# A nanobody against a Magasanikbacteria RNA-binding protein

The target is an RNA-binding protein from Candidatus Magasanikbacteria, or possibly one domain of it: MPLSFLGDTLKNRIAAQTPLKKQLQASRIVECAKELLLEMFGKEQERNIAALFLKNRTLTISCANSAVAQEVRLRQQEIVNGVNAKIGKNEVDRIRYLL

The starting binder is a nanobody: EVQLVESGGGLVQAGDSLRLSCTASGRTSSIDRTAWFRQAPGKEREFVSVIWWDDGITDYADSVRGRFSISADSAKNTVYLQMNSLKPEDTAVYYCAVGLADEDPFSLFESDYSHWGQGTQVTVSS

Here is the predicted structure of the unmutated complex.
Amino acid sequence: MPLSFLGDTLKNRIAAQTPLKKQLQASRIVECAKELLLEMFGKEQERNIAALFLKNRTLTISCANSAVAQEVRLRQQEIVNGVNAKIGKNEVDRIRYLL
Amino acid sequence: EVQLVESGGGLVQAGDSLRLSCTASGRTSSIDRTAWFRQAPGKEREFVSVIWWDDGITDYADSVRGRFSISADSAKNTVYLQMNSLKPEDTAVYYCAVGLADEDPFSLFESDYSHWGQGTQVTVSS
């Protein structure tokens, strides 16, 4: 078999796996964020604060109202640091919150 | 520097629709989100809606959700606020504001935005 055939086959397999790997990694990061938010805000706030998704190193968090959003804003750095610590790497740079 | 110009305000009847525009000029490539706020007489500015330019995510205050719709035209550097089923309590000066990509991506408070338009008046009569 020519070497170019083997190289092309490997390249195609890597390309096909890349979107799945990123999806699985983002899901793991969101699960770590859910655990962190439960630890930081308590079970009573579970309906009021939820991690939704990670995109472009920004973690999006839903907040039930503007008072909850202000609490999240105040503790932003603690959330970023805590999620990255749970992951074991620097994957989150900032928080975005939505009502 | 970024400059913002709102337009489209006016006097309308309850139940009518109105579309506001916010056109940005200057260093527009640094904008990551555009929002609408409004201020009724004697009240604080309050959040109305936001759109994030990168992913098109939108958000709305509860008082306007389902009636107002925010959209963007990147070719024109313009954000629109479509306001349907208008009520007298929607009467306010409407301001657009932008947040820059190098700022924290907070969206719900006046202090989260450093660049503002001059405002356009919307009056809804009963």
């Amino acid at each position: 078999m020519p070497l170019s055939f083997l190289g092309d086959t490997l390249k195609n397999r890597i390309a096909a796996q890349t979107p799945l790997k990123k999806q699985l990694q983002a899901s793991r990061i969101v699960e770590c964020a859910k655990e962190l938010l439960l630890e930081m805000f308590g079970k009573e706030q579970e309906r009021n604060i939820a991690a939704l998704f990670l995109k472009n190193r920004t973690l999006t968090i839903s907040c039930a109202n503007s008072a909850v959003a202000q609490e999240v804003r105040l503790r932003q750095q603690e959330i970023v640091n805590g999620v990255n610590a749970k992951i074991g790497k620097n994957e989150v740079d900032r928080i975005r919150y939505l009502l | 520097e970024v400059q913002l110009v709102e337009s489209g305000g006016g006097l309308v009847q309850a139940g009518d629709s109105l579309r506001l525009s916010c056109t940005a000029s200057g260093r527009t490539s640094s904008i990551d989100r555009t929002a609408w706020f409004r201020q009724a007489p004697g009240k604080e500015r309050e959040f109305v809606s936001v759109i994030w330019w990168d992913d098109g995510i939108t958000d709305y205050a509860d008082s306007v959700r389902g009636r107002f719709s925010i959209s963007a035209d990147s070719a024109k550097n313009t954000v629109y606020l479509q306001m349907n089923s208008l009520k007298p309590e929607d009467t306010a000066v409407y301001y657009c504001a932008v947040g820059l990509a190098d700022e924290d991506p907070f969206s719900l408070f006046e202090s989260d935005y450093s660049h503002w338009g001059q405002g356009t008046q919307v009056t809804v009569s009963s």

The target's site spans helical residues Ser66, Ala69, Gln70, Arg73 and Gln76, strand residues Phe53, Lys55, Thr58 and Arg94 through Leu98, and loop residues Asn56 and Leu99. The binder meets it with its CDR2 and CDR3 loops.

Every structure and outcome here is computed, and none is measured. Numbering is sequential along each chain rather than by an antibody scheme. All mutations are in the binder, and each mutant is built on and compared with the running best, initially the starting binder.

## CDR2 and the target's strands

Q: Does the binder attach better after Asp59 to Pro?

A: No, it is predicted to attach far less well. Asp59 lies against target Leu98 and Leu99 and hydrogen-bonds to the Leu99 backbone. The mutant cannot be placed reliably, perhaps because proline removes that bond and constrains the binder's backbone.

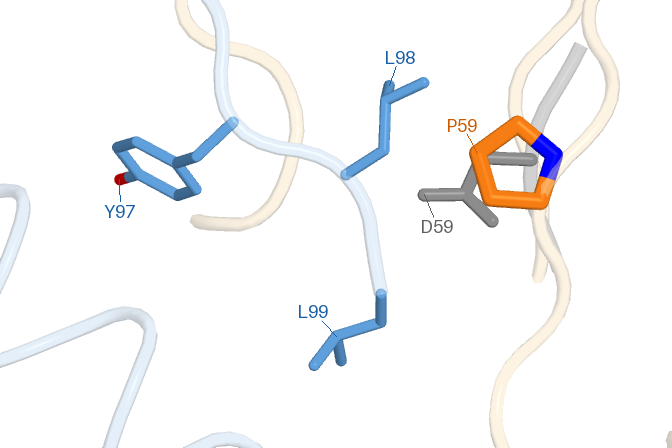
Asp59 to Pro beside target Tyr97, Leu98 and Leu99, with the old side chain gray, the new one orange and target residues blue. Throughout, dashed lines are the polar contacts of just the one model drawn; the text follows the consensus of the predictions, so the two can differ.

Q: How does Asp55 to Tyr affect affinity?

A: It has no discernible effect on predicted affinity. Tyrosine keeps the contact with target Lys55 but trades a salt bridge to Arg96 for a hydrogen bond to Asn56. Gains and losses plausibly cancel, and Asp55 stays.

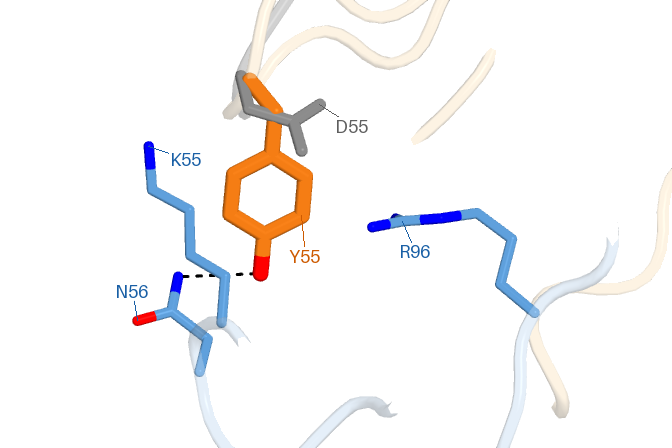
Asp55 to Tyr near target Lys55, Asn56 and Arg96.

## Between helix and strand

Q: Is the binder worse after Leu108 to Phe?

A: No, it is predicted to bind far better. In CDR3, Leu108 touches target Tyr97 and Leu99, while phenylalanine also reaches Ser66, Ala69 and Leu98. The larger ring probably fills a mostly nonpolar space between helix and strand. Binder Asp104 also gains a salt bridge to target Arg73. This mutant becomes the running best.

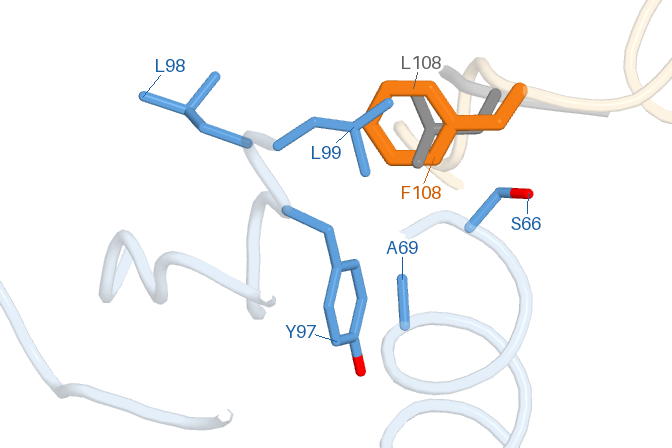
Leu108 to Phe among target Ser66, Ala69, Tyr97, Leu98 and Leu99.

Q: How does the mutant with Trp52 to Phe and Pro105 to Tyr compare with the running best?

A: It outperforms it in the prediction, and both mutations carry forward. Phe52 keeps tryptophan's contact with target Arg96 and adds Leu98. Where Pro105 touches only target Arg94, Tyr105 also covers Thr58 and Arg96, hydrogen-bonds to Arg94 and pairs its backbone with Ile95 and Tyr97. Replacing proline frees a backbone NH, which may help that pairing, but neither mutation is tested alone.

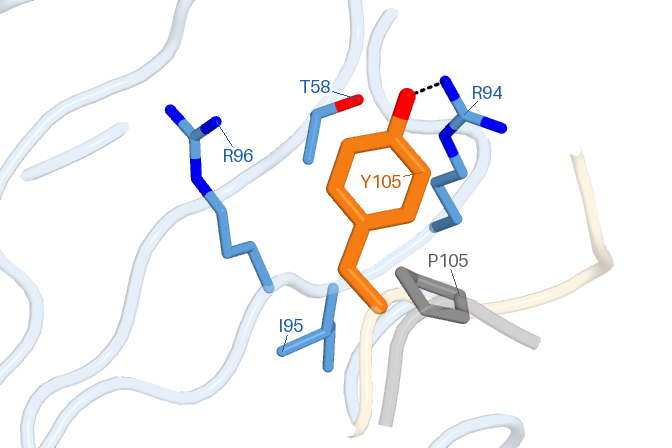
Pro105 to Tyr beside target Thr58, Arg94, Ile95 and Arg96.

Q: Does Phe108 to Leu make the binder attach better?

A: No, modelled attachment is weaker. Leucine touches target Ser66 and Leu99 but loses Ala69, Tyr97 and Leu98. This reversal supports the idea that the space needs the ring's reach, so Phe108 stays.

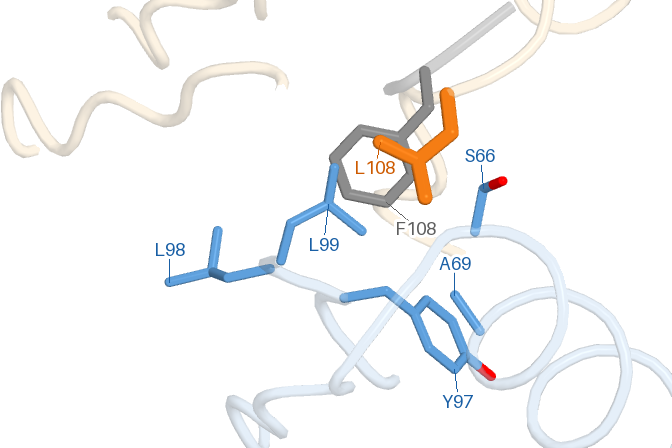
Phe108 to Leu among target Ser66, Ala69, Tyr97, Leu98 and Leu99.

## Around the target's arginines

Q: What do Phe52 to Leu, Asp104 to Arg and Phe106 to Tyr do to affinity?

A: Predicted affinity falls sharply, and the mutant is dropped. The mutations disturb Phe52's contact with target Arg96 and Leu98, Asp104's salt bridge to Arg73, and Phe106's seat against Ala69, Gln70, Arg73 and Tyr97. Charge reversal near Arg73 may contribute, but without a dependable model of the complex the cause is unresolved.

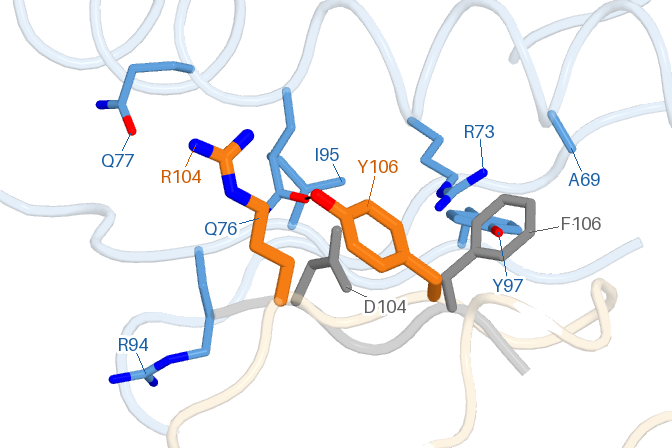
Phe106 to Tyr and Asp104 to Arg near target Ala69, Arg73, Gln76 and Tyr97.

Q: Is the binder worse after Asp104 to Asn and Asp112 to Phe?

A: Yes, it is expected to bind far worse. Both CDR3 aspartates form salt bridges with target Arg73, and both bridges vanish. Asn104 hydrogen-bonds to the target's Ile95 backbone and Phe112 rests against Arg73, apparently poor compensation for leaving that charge unpaired. CDR2 also loses contacts with target Leu98. The aspartates stay.

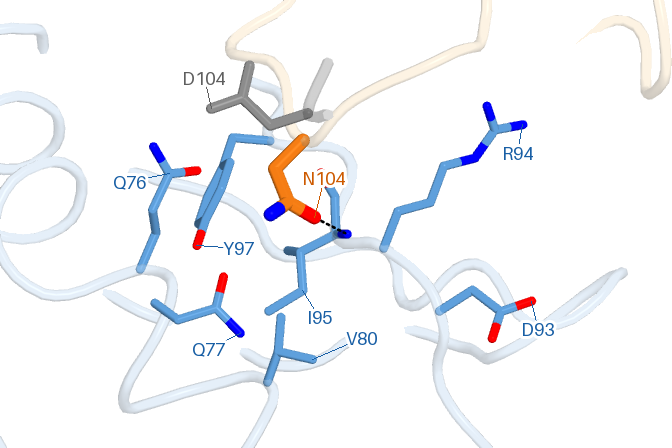
Asp104 to Asn near target Gln76, Arg94, Ile95 and Tyr97.

Q: How does the mutant with Asp104 to Pro, Tyr105 to Pro and Phe106 to Pro compare?

A: It falls far short of the running best in predicted affinity and is set aside. Pro104 only grazes target Gln76 and cannot form a salt bridge with Arg73. Pro105 touches target Arg94 and Ile95 without tyrosine's backbone pairing, and Pro106 leaves the helix for Arg96. Consecutive prolines, rigid and lacking backbone NH groups, probably suit a strand edge poorly.

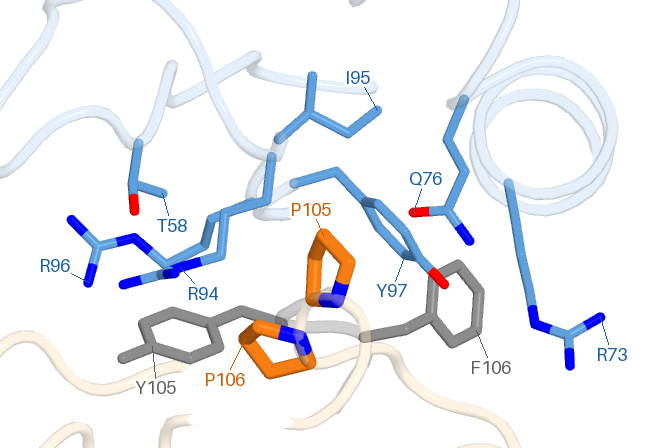
Tyr105 to Pro and Phe106 to Pro near target Arg73, Arg94, Ile95, Arg96 and Tyr97.

## Across both loops

Q: Does the binder attach better with Asp55 to Trp, Phe108 to Tyr and Asp112 to Tyr?

A: No, it is predicted to attach far less well, with no trustworthy placement on the target. The mutations remove the acids paired with target Arg96 and Arg73 and add a hydroxyl to the ring beside Ala69 and Leu99. Any of these could contribute, and none is kept.

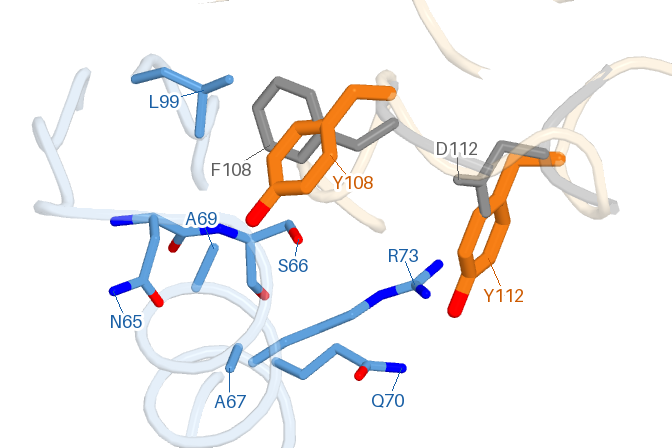
Phe108 to Tyr and Asp112 to Tyr, laid onto the earlier design's pose, near target Ser66, Ala69, Arg73 and Leu99.

Q: What is the effect of Phe52 to Met, Tyr105 to His and Phe108 to Tyr?

A: Computed affinity drops steeply, and this mutant is also discarded. It alters the rings facing target Arg96 and Leu98, Thr58 and Arg94, and the space between helix and strand. Its position on the target is uncertain. Both mutants carrying Tyr108 fare badly, hinting that a hydroxyl is unwelcome there, though neither isolates it.

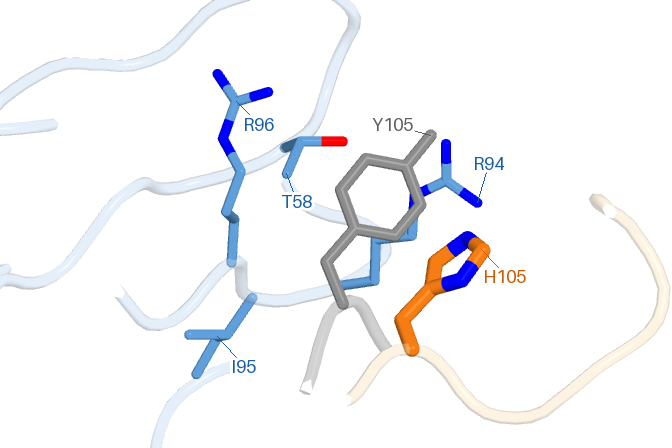
Tyr105 to His, laid onto the earlier design's pose, beside target Thr58, Arg94, Ile95 and Arg96.

Q: Is the binder worse after Phe52 to Tyr and Phe109 to Ile?

A: Yes, it binds far worse in the prediction. Tyr52 keeps target Arg96 but loses Leu98, and Ile109 scarcely reaches Gln70, which phenylalanine lies against. Binder Asp104 loses its salt bridge to target Arg73, and Tyr105 its backbone bond to Ile95. Looser packing in both loops may be responsible, and both phenylalanines stay.

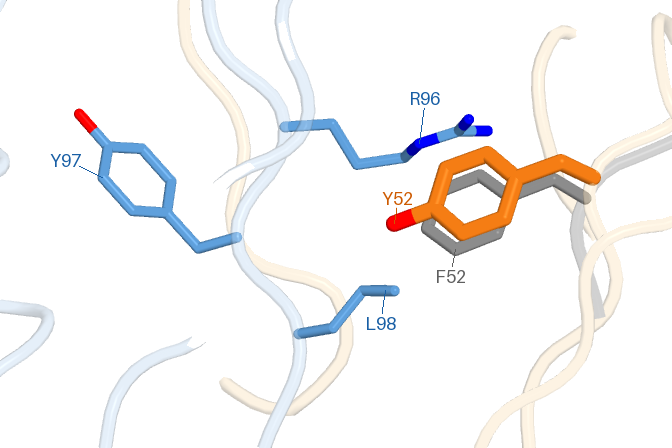
Phe52 to Tyr beside target Arg96, Tyr97 and Leu98.

## CDR3 along the strand edge

Q: How does the mutant with Ala101 to Lys, Asp104 to Pro and Phe106 to Ile compare?

A: It is predicted to outperform the running best, and replaces it. Ala101 has no steady contact, whereas Lys101 bonds to target Arg94 through its backbone. Pro104 gives up the Arg73 salt bridge but makes a backbone hydrogen bond to Gln76. Ile106 leaves the helix, lies against target Arg94 and Arg96, and pairs its backbone with Tyr97, while binder Tyr105 moves over to Arg73 and Gln76.

Positions 105 and 106 thus roughly exchange roles. Isoleucine's preference for strands may favor this arrangement, but the gain belongs to the mutations together.

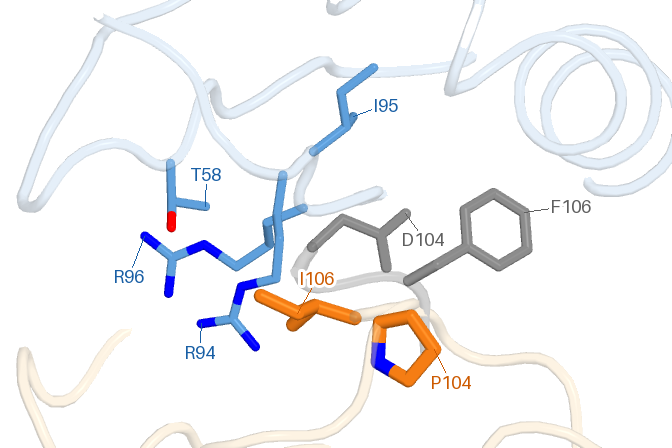
Phe106 to Ile and Asp104 to Pro, with the old binder laid onto the new pose, near target Thr58, Arg94, Ile95 and Arg96.

Q: Does Ser107 to His make the binder attach better?

A: No, predicted attachment is far weaker. Serine touches target Tyr97, and histidine adds a bond to its backbone and contact with Leu98. However, binder Pro104 loses target Gln76, Tyr105 loses Arg73, and framework Phe47 loses Leu99. The bulkier side chain seems to displace other contacts, so serine stays.

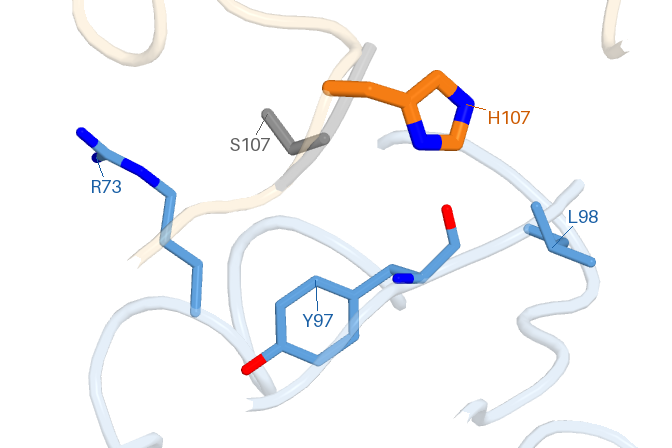
Ser107 to His near target Arg73, Tyr97 and Leu98.

## The target's tail and helix face

Q: How does Asp59 to Glu affect affinity?

A: Modelled affinity decreases. Glutamate still touches target Leu98 and Leu99 but loses the hydrogen bond to the Leu99 backbone, and binder Phe108 loses Leu98. With charge unchanged, the extra length probably misplaces the carboxylate. Asp59 is kept.

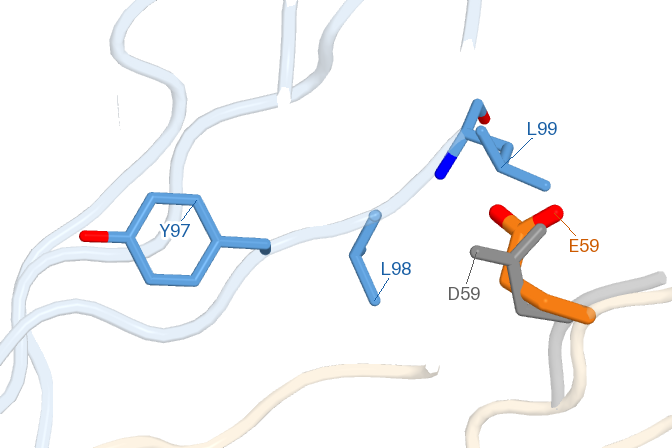
Asp59 to Glu beside target Tyr97, Leu98 and Leu99.

Q: Is the binder worse after Ile57 to Val, Tyr105 to Phe and Phe109 to Tyr?

A: Yes, it is predicted to bind far worse, so none is kept. Val57 touches target Leu98 in place of Phe53, and Phe105 retains Arg73 and Gln76. Tyr109 hydrogen-bonds to the target backbone at Ser66 and Gln70 but loses packing against Ser66 and Ala69. Lost nonpolar contact may matter, though these changes do not clearly explain so large a drop.

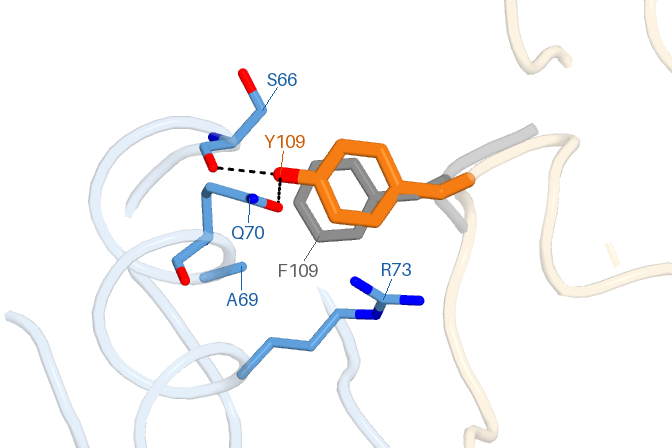
Phe109 to Tyr against target Ser66, Ala69, Gln70 and Arg73.

Q: How does the Pro104 to Arg mutant compare with the running best?

A: It matches it closely in predicted affinity. Both residues bond to target Gln76 through their backbone, so the side chain seems to matter little in this loop arrangement. Pro104 stays.

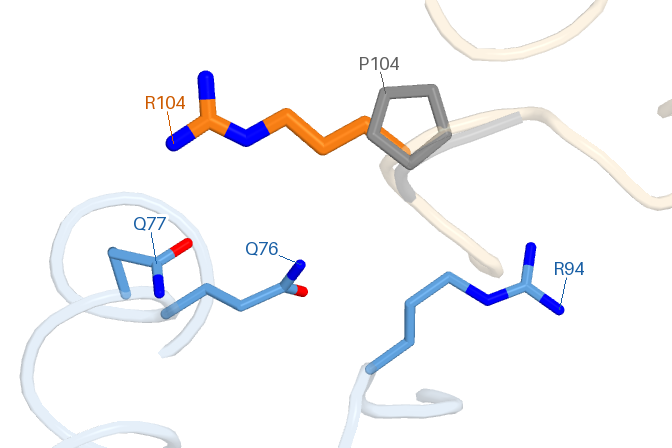
Pro104 to Arg near target Gln76, Gln77 and Arg94.

## The whole interface

The overall best carries Trp52 to Phe, Ala101 to Lys, Asp104 to Pro, Pro105 to Tyr, Phe106 to Ile and Leu108 to Phe. Its interface is modelled with confidence, and it is predicted to bind far better than the starting binder.

Its sequence is: EVQLVESGGGLVQAGDSLRLSCTASGRTSSIDRTAWFRQAPGKEREFVSVIFWDDGITDYADSVRGRFSISADSAKNTVYLQMNSLKPEDTAVYYCAVGLKDEPYISFFESDYSHWGQGTQVTVSS

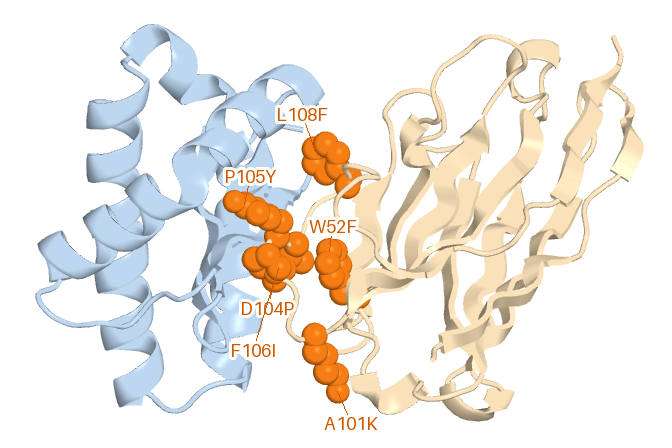
The whole final complex, with the target pale blue, the binder pale orange and side chains that differ from the start as orange spheres.

The predictions most clearly favor phenylalanine at binder position 108, between the target's helix and strand, a short acid at 59 to bond with the target's Leu99 backbone, and a small residue at 107. With support only from combined mutations, they favor Ile106 paired along the target's strand, Tyr105 and Phe109 against its helix, Phe52 over its Arg96 and Leu98, and Asp112 opposite its Arg73. Binder position 55 tolerates tyrosine, and 104 tolerates arginine in the final loop arrangement.

They disfavor proline or a longer acid at 59, leucine at 108 and histidine at 107. Less certainly, they argue against consecutive prolines in CDR3, leaving target Arg73 without an acidic partner, and adding hydroxyls to the phenylalanines at 52, 108 and 109.